The starting design is a nanobody (VHH) modelled against a histone H1-like protein from Skermanella, or possibly one domain of it. All structures and binding outcomes here are computed, not measured.

Target sequence: MDLTTKLPGMTDSALDTLNGNASRLLQVGTTAQKKAATALMPALEQELANRREAKVAAKKASDAAKPTPVRKRAVKKVAS

Starting binder: EVQLVESGGGLVQAGGSLRLSCVASGIDIEFNLMAWYRQPPGNERDWVATIWLDATDYADSVKGRFTVSRDNAKNTLYLQMNSLEPEDTATYYCWDADDNIWGQGTLVTVSS

Predicted starting complex, target first:
Amino acid sequence: MDLTTKLPGMTDSALDTLNGNASRLLQVGTTAQKKAATALMPALEQELANRREAKVAAKKASDAAKPTPVRKRAVKKVAS
Amino acid sequence: EVQLVESGGGLVQAGGSLRLSCVASGIDIEFNLMAWYRQPPGNERDWVATIWLDATDYADSVKGRFTVSRDNAKNTLYLQMNSLEPEDTATYYCWDADDNIWGQGTLVTVSS
């Protein structure tokens, strides 16, 4: 199965693990590992960017749905 | 619970073949750095093969004779061992580098 079709379905934890491996192996991996990491990085970076954008959009939607707090003010400090 | 369970070891004559399996449960291994190691009797564990995605690498002593592969649908790592030699006698272990988990090992004995 093509790896790029699987990235959207991965959990955040699995995607972070994959990103950590790809970033590390790009620097210190074998020739085969560097080749695989280099090939993966564009799709991986795009999926990470997509998830950041989705998180921002979800927060914006959540904030817009929050009720405006209604404050009651104490109008007297002295009991009559 | 995360487990790796190796199987497929046994007694085989020199020149023979075996296929080892490592079944993973509790984790998906598709994107993890996975490896086979072996421990000859009385010696340290030696690296045999590594697989990450479609990148495979082998120790010089086994290159051309051993093949590592992965079946993602079965969540299983394989080691195909051909042209076995007495020096290949060892307990073979599957390792998940990302989680630092080892299997319990499967014994391969190659007789001359």

Numbering runs sequentially along each chain, with no antibody scheme. In the binder's CDR1 loop, E30 forms a salt bridge with target K6, and F31 nestles among target L3, K6, M10 and L18. In CDR2, W52 lies against the target's helical residues N21, A22, L25, A36 and A37, while L53 meets target L3, A55 meets target A32 and Q33, and D57 hydrogen-bonds to target T30. In CDR3, D98 reaches target T17 and N21. This design is the first template, meaning the best so far, on which each variant is built and against which it is judged.

## Variant 1: L33→G

Q: Binder L33, in CDR1, grazes target N21, R24 and Q33. How would binding shift with L33→G?

A: It would likely weaken, and no reliable pose is predicted. Glycine removes the side chain and may loosen the loop.

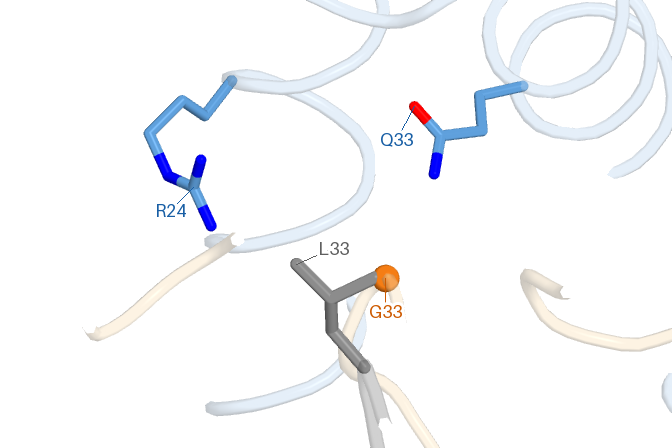
L33→G near target R24 and Q33, with the old side chain gray, the new residue orange and the target's residues blue. These views use one predicted model apiece and draw its polar contacts as dashes; the text follows the consensus of the predictions, so the two can differ.

## Variant 2: L33→F

Q: What does L33→F, which enlarges the same lightly touching side chain, do to binding?

A: It weakens predicted binding and leaves the pose uncertain. A rigid ring may fit this space less well than leucine.

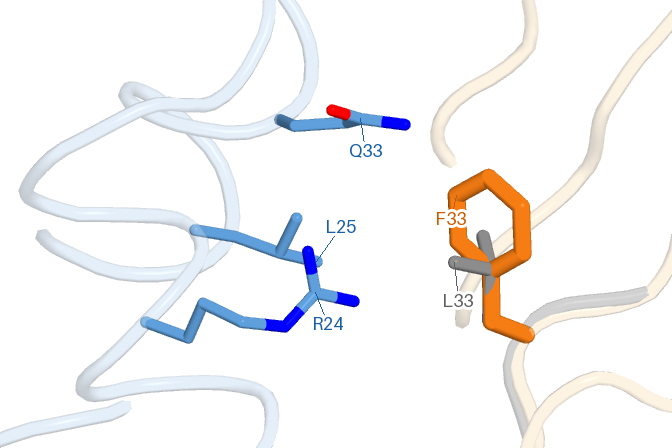
L33→F laid onto the earlier pose, with target R24, L25 and Q33.

## Variant 3: T56→L

Q: Binder T56, in CDR2, just brushes target A32. Is the T56→L variant's binding stronger or weaker?

A: Much stronger in the prediction, so L56 joins the template. Leucine also only brushes A32, so the contacts don't explain the gain.

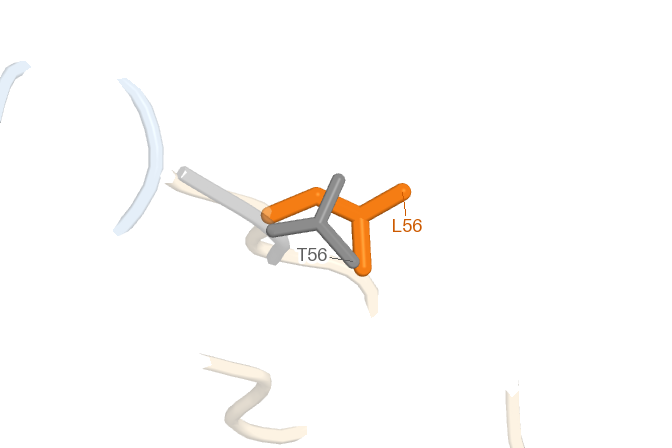
T56→L, with no target residue close enough to draw.

## Variant 4: D98→E

Q: Binder D98 rests on target T17 and hydrogen-bonds to target N21. How would binding shift with D98→E?

A: It would be expected to weaken sharply. No dependable pose emerges. Glutamate keeps the charge, but its extra carbon may misplace the hydrogen bond.

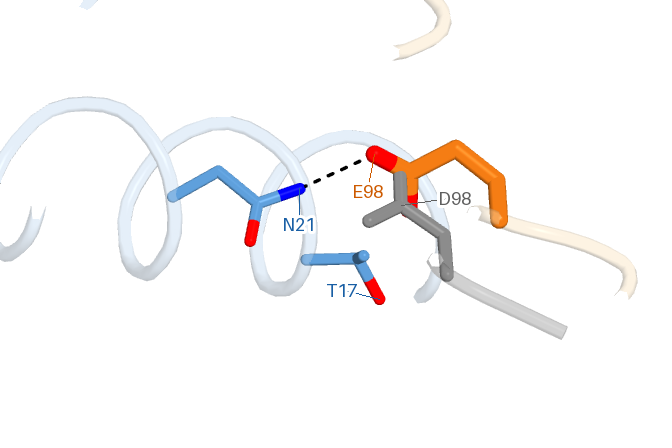
D98→E beside target T17 and N21.

## Variant 5: L33→F

Q: With L56 in place, binder L33 still grazes target N21, R24 and Q33. What does L33→F do here?

A: It greatly weakens computed binding. The pose is again unsettled, suggesting that L56 makes no room for the ring.

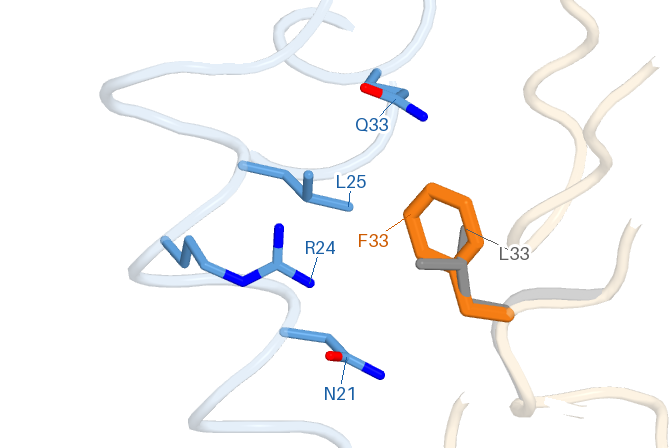
L33→F laid onto the earlier pose, with target N21, R24, L25 and Q33.

## Variant 6: D98→N

Q: D98→N neutralizes the binder residue touching target T17 and N21. Is binding stronger or weaker?

A: Far weaker, as modelled, with no clear placement. Asparagine is about aspartate's size, so the charge or the paired acceptor oxygens probably matter too.

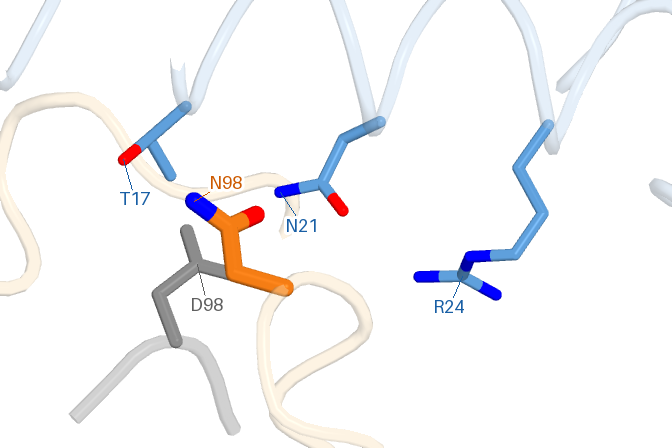
D98→N with target T17, N21 and R24.

## Variant 7: L53→F

Q: In this template, binder L53 only skims target L40. How would binding shift with L53→F?

A: Predicted binding would drop steeply, and the binder finds no convincing position. Phenylalanine is also hydrophobic, so its bulk or shape may be responsible.

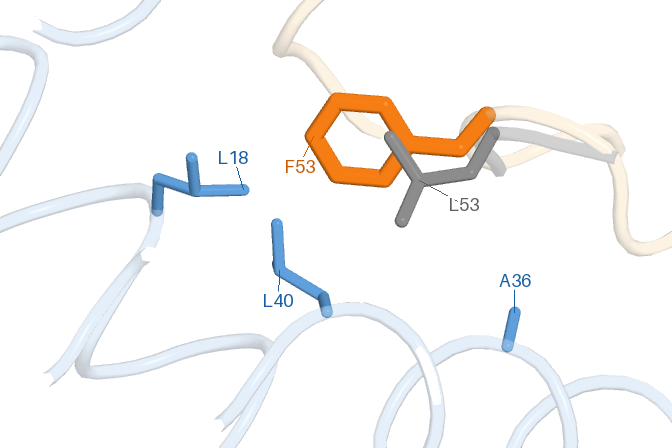
L53→F laid onto the earlier pose, with target L18, A36 and L40.

## Variant 8: L53→E

Q: What does L53→E, which puts an acid in place of the leucine skimming target L40, do to binding?

A: It severely weakens modelled binding, leaving no trustworthy pose. A charge is probably costly beside this nonpolar surface.

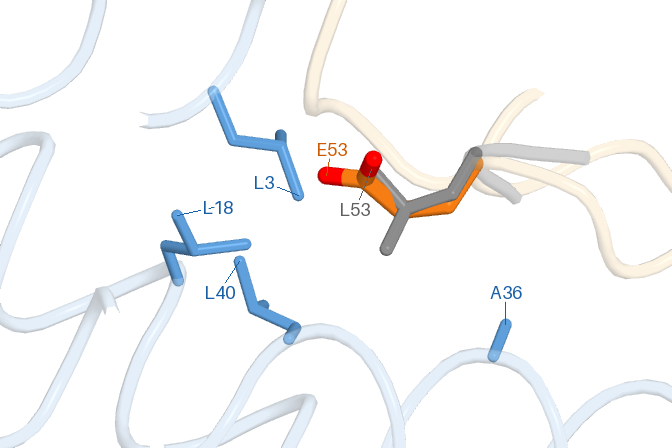
L53→E laid onto the earlier pose, with target L3, L18, A36 and L40.

## Variant 9: L56→Y

Q: Binder L56 lightly touches target A32. Is the L56→Y variant's binding stronger or weaker?

A: Much weaker by prediction, with the pose in doubt. This position may prefer a medium-sized nonpolar side chain to either threonine or a large ring.

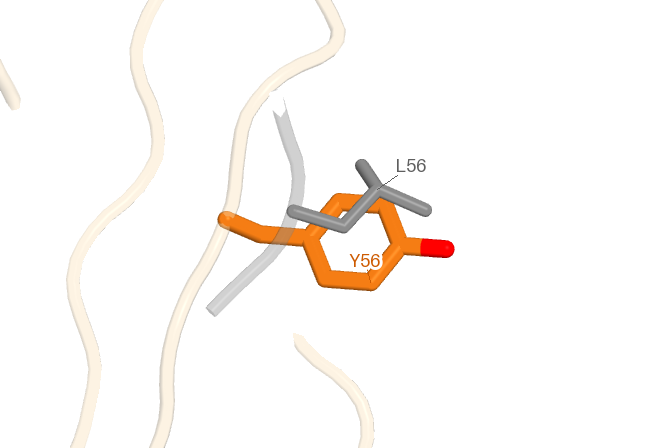
L56→Y, with no target residue near enough to show.

## Variant 10: N32→R

Q: Binder N32, in CDR1, makes no lasting target contact. How would binding shift with N32→R?

A: It is predicted to strengthen, and R32 enters the template. Arginine makes no lasting contact either, so the interface offers no direct explanation.

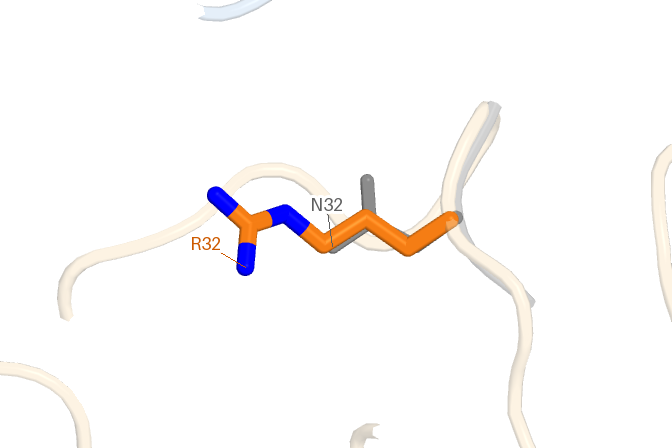
N32→R, with no target residue in drawing range.

## Variant 11: F31→H

Q: Binder F31 sits among target L3, K6, M10 and L18. What does F31→H do to binding?

A: It weakens predicted binding drastically, and no firm pose remains. The smaller, more polar histidine probably covers this greasy patch poorly.

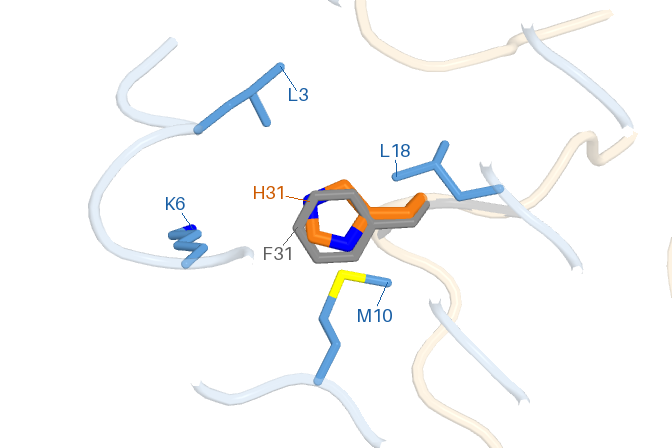
F31→H laid onto the earlier pose, with target L3, K6, M10 and L18.

## Variant 12: D57→T

Q: Binder D57 leans on target T30 and hydrogen-bonds to it. Is the D57→T variant's binding stronger or weaker?

A: Far weaker, as computed. The binder adopts a different pose, with T57 against target A14 and T17. The lost hydrogen bond may have helped fix its orientation.

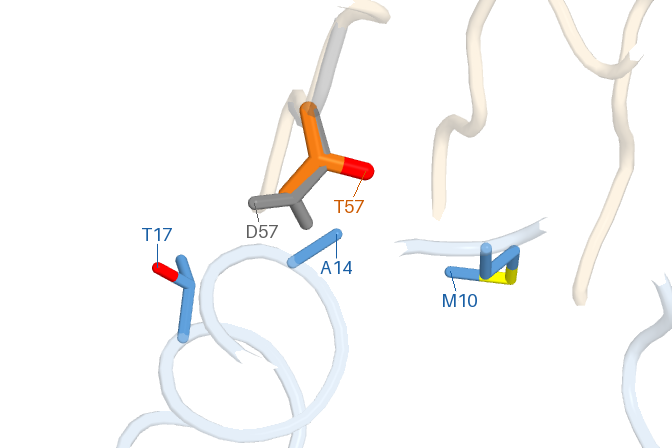
D57→T with target M10, A14 and T17, the old binder laid onto the new pose.

## Variant 13: A97→R

Q: Binder A97, in CDR3, has no consistent target contact. How would binding shift with A97→R?

A: It would be expected to strengthen, so the template takes on R97. The arginine lies near target R24, a normally repulsive pairing, but binder L33 now settles against target L25. That added hydrophobic contact may outweigh the repulsion.

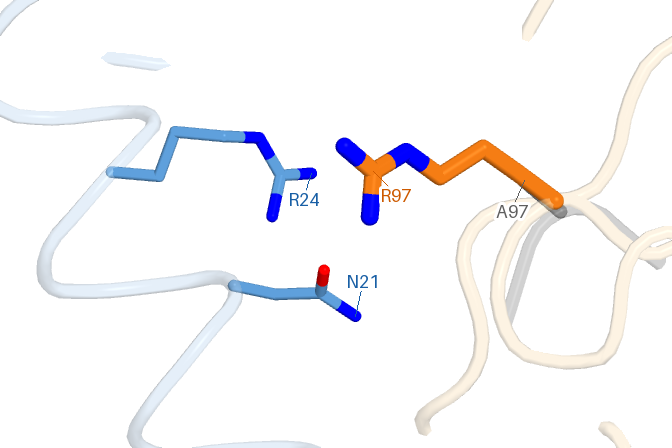
A97→R near target N21 and R24.

## Variant 14: L33→S

Q: Binder L33 now rests against target L25. What does L33→S do to binding?

A: It weakens modelled binding. Serine merely grazes target N21 and seems too short and polar to replace the contact between leucines.

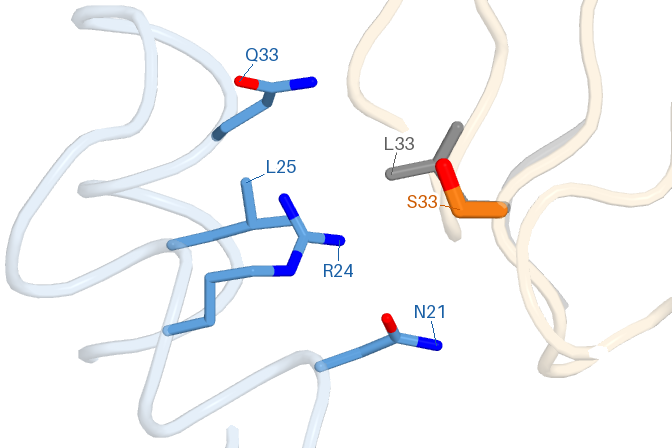
L33→S with target N21, R24, L25 and Q33.

## Variant 15: L53→S

Q: Binder L53 now presses against target A36 and L40. Is the L53→S variant's binding stronger or weaker?

A: Much weaker in the prediction. Serine keeps no stable contact and the pose shifts, suggesting that leucine's nonpolar bulk helps seat CDR2.

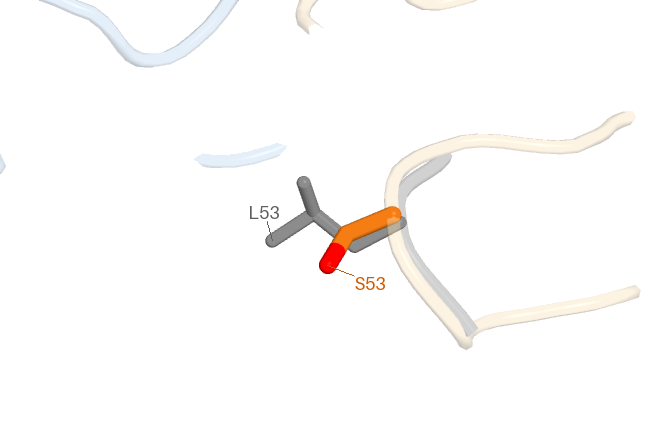
L53→S, the old binder laid onto the new pose, with no target residue close enough to draw.

## Variant 16: E30→L

Q: Binder E30 lies against target K6 and forms a salt bridge with it. How would binding shift with E30→L?

A: Predicted binding would hardly shift, and the template keeps E30. Leucine touches target L3 and K6, so nonpolar packing may offset the lost salt bridge.

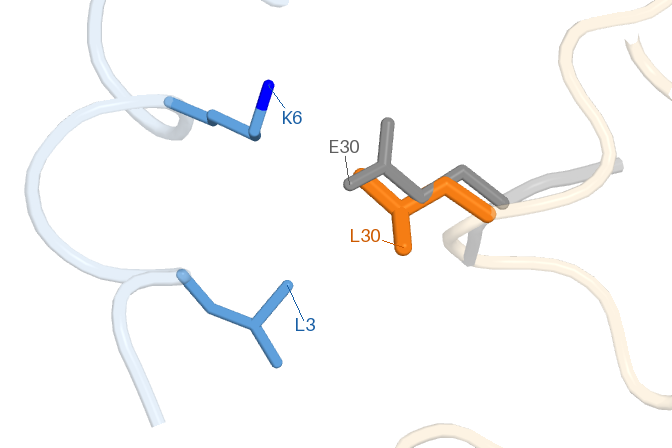
E30→L beside target L3 and K6.

## Variant 17: D57→Y

Q: What does D57→Y, which replaces the hydrogen-bond partner of target T30 with an aromatic residue, do to binding?

A: It greatly weakens computed binding. The pose changes, placing Y57 on target M10, A14, T17 and L18. As with threonine, the new contacts apparently cannot make up for the original arrangement.

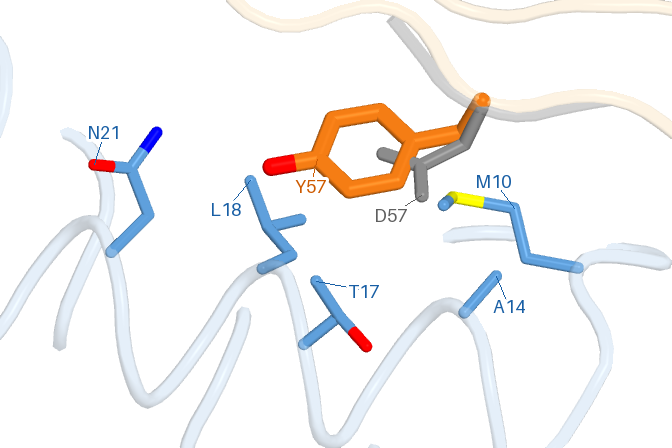
D57→Y with target M10, A14, T17, L18 and N21, the old binder laid onto the new pose.

## What the target favors

The best design carries the substitutions T56→L, N32→R and A97→R. It has a confidently modelled interface and is predicted to bind far better than the start.

Final binder: EVQLVESGGGLVQAGGSLRLSCVASGIDIEFRLMAWYRQPPGNERDWVATIWLDALDYADSVKGRFTVSRDNAKNTLYLQMNSLEPEDTATYYCWDRDDNIWGQGTLVTVSS

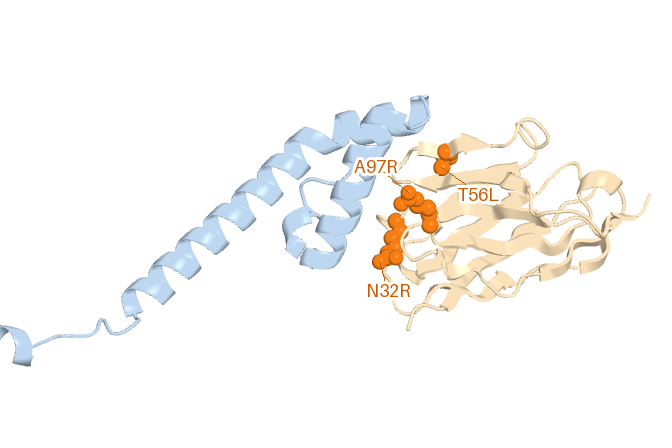
The final complex, with the target pale blue, the binder pale orange and the side chains changed from the start as orange spheres.

The predictions favor a binder that covers the target's nonpolar surface with well-fitted hydrophobic side chains: F31 on target L3, K6, M10 and L18, L33 on target L25, and L53 on target A36 and L40. Binder W52 spans the helical surface and A55 meets target A32 and Q33, though neither is varied here. Aspartate is favored at the polar anchors, with D57 bonding to target T30 and D98 to target N21.

The predictions also favor leucine at binder position 56 and arginine at 32 and 97, despite little direct packing, while position 30 accepts glutamate or leucine. They argue against aromatic rings at 33, 53, 56 and 57, small or polar replacements for L33 and L53, histidine at 31, threonine at 57, and even conservative changes to D98.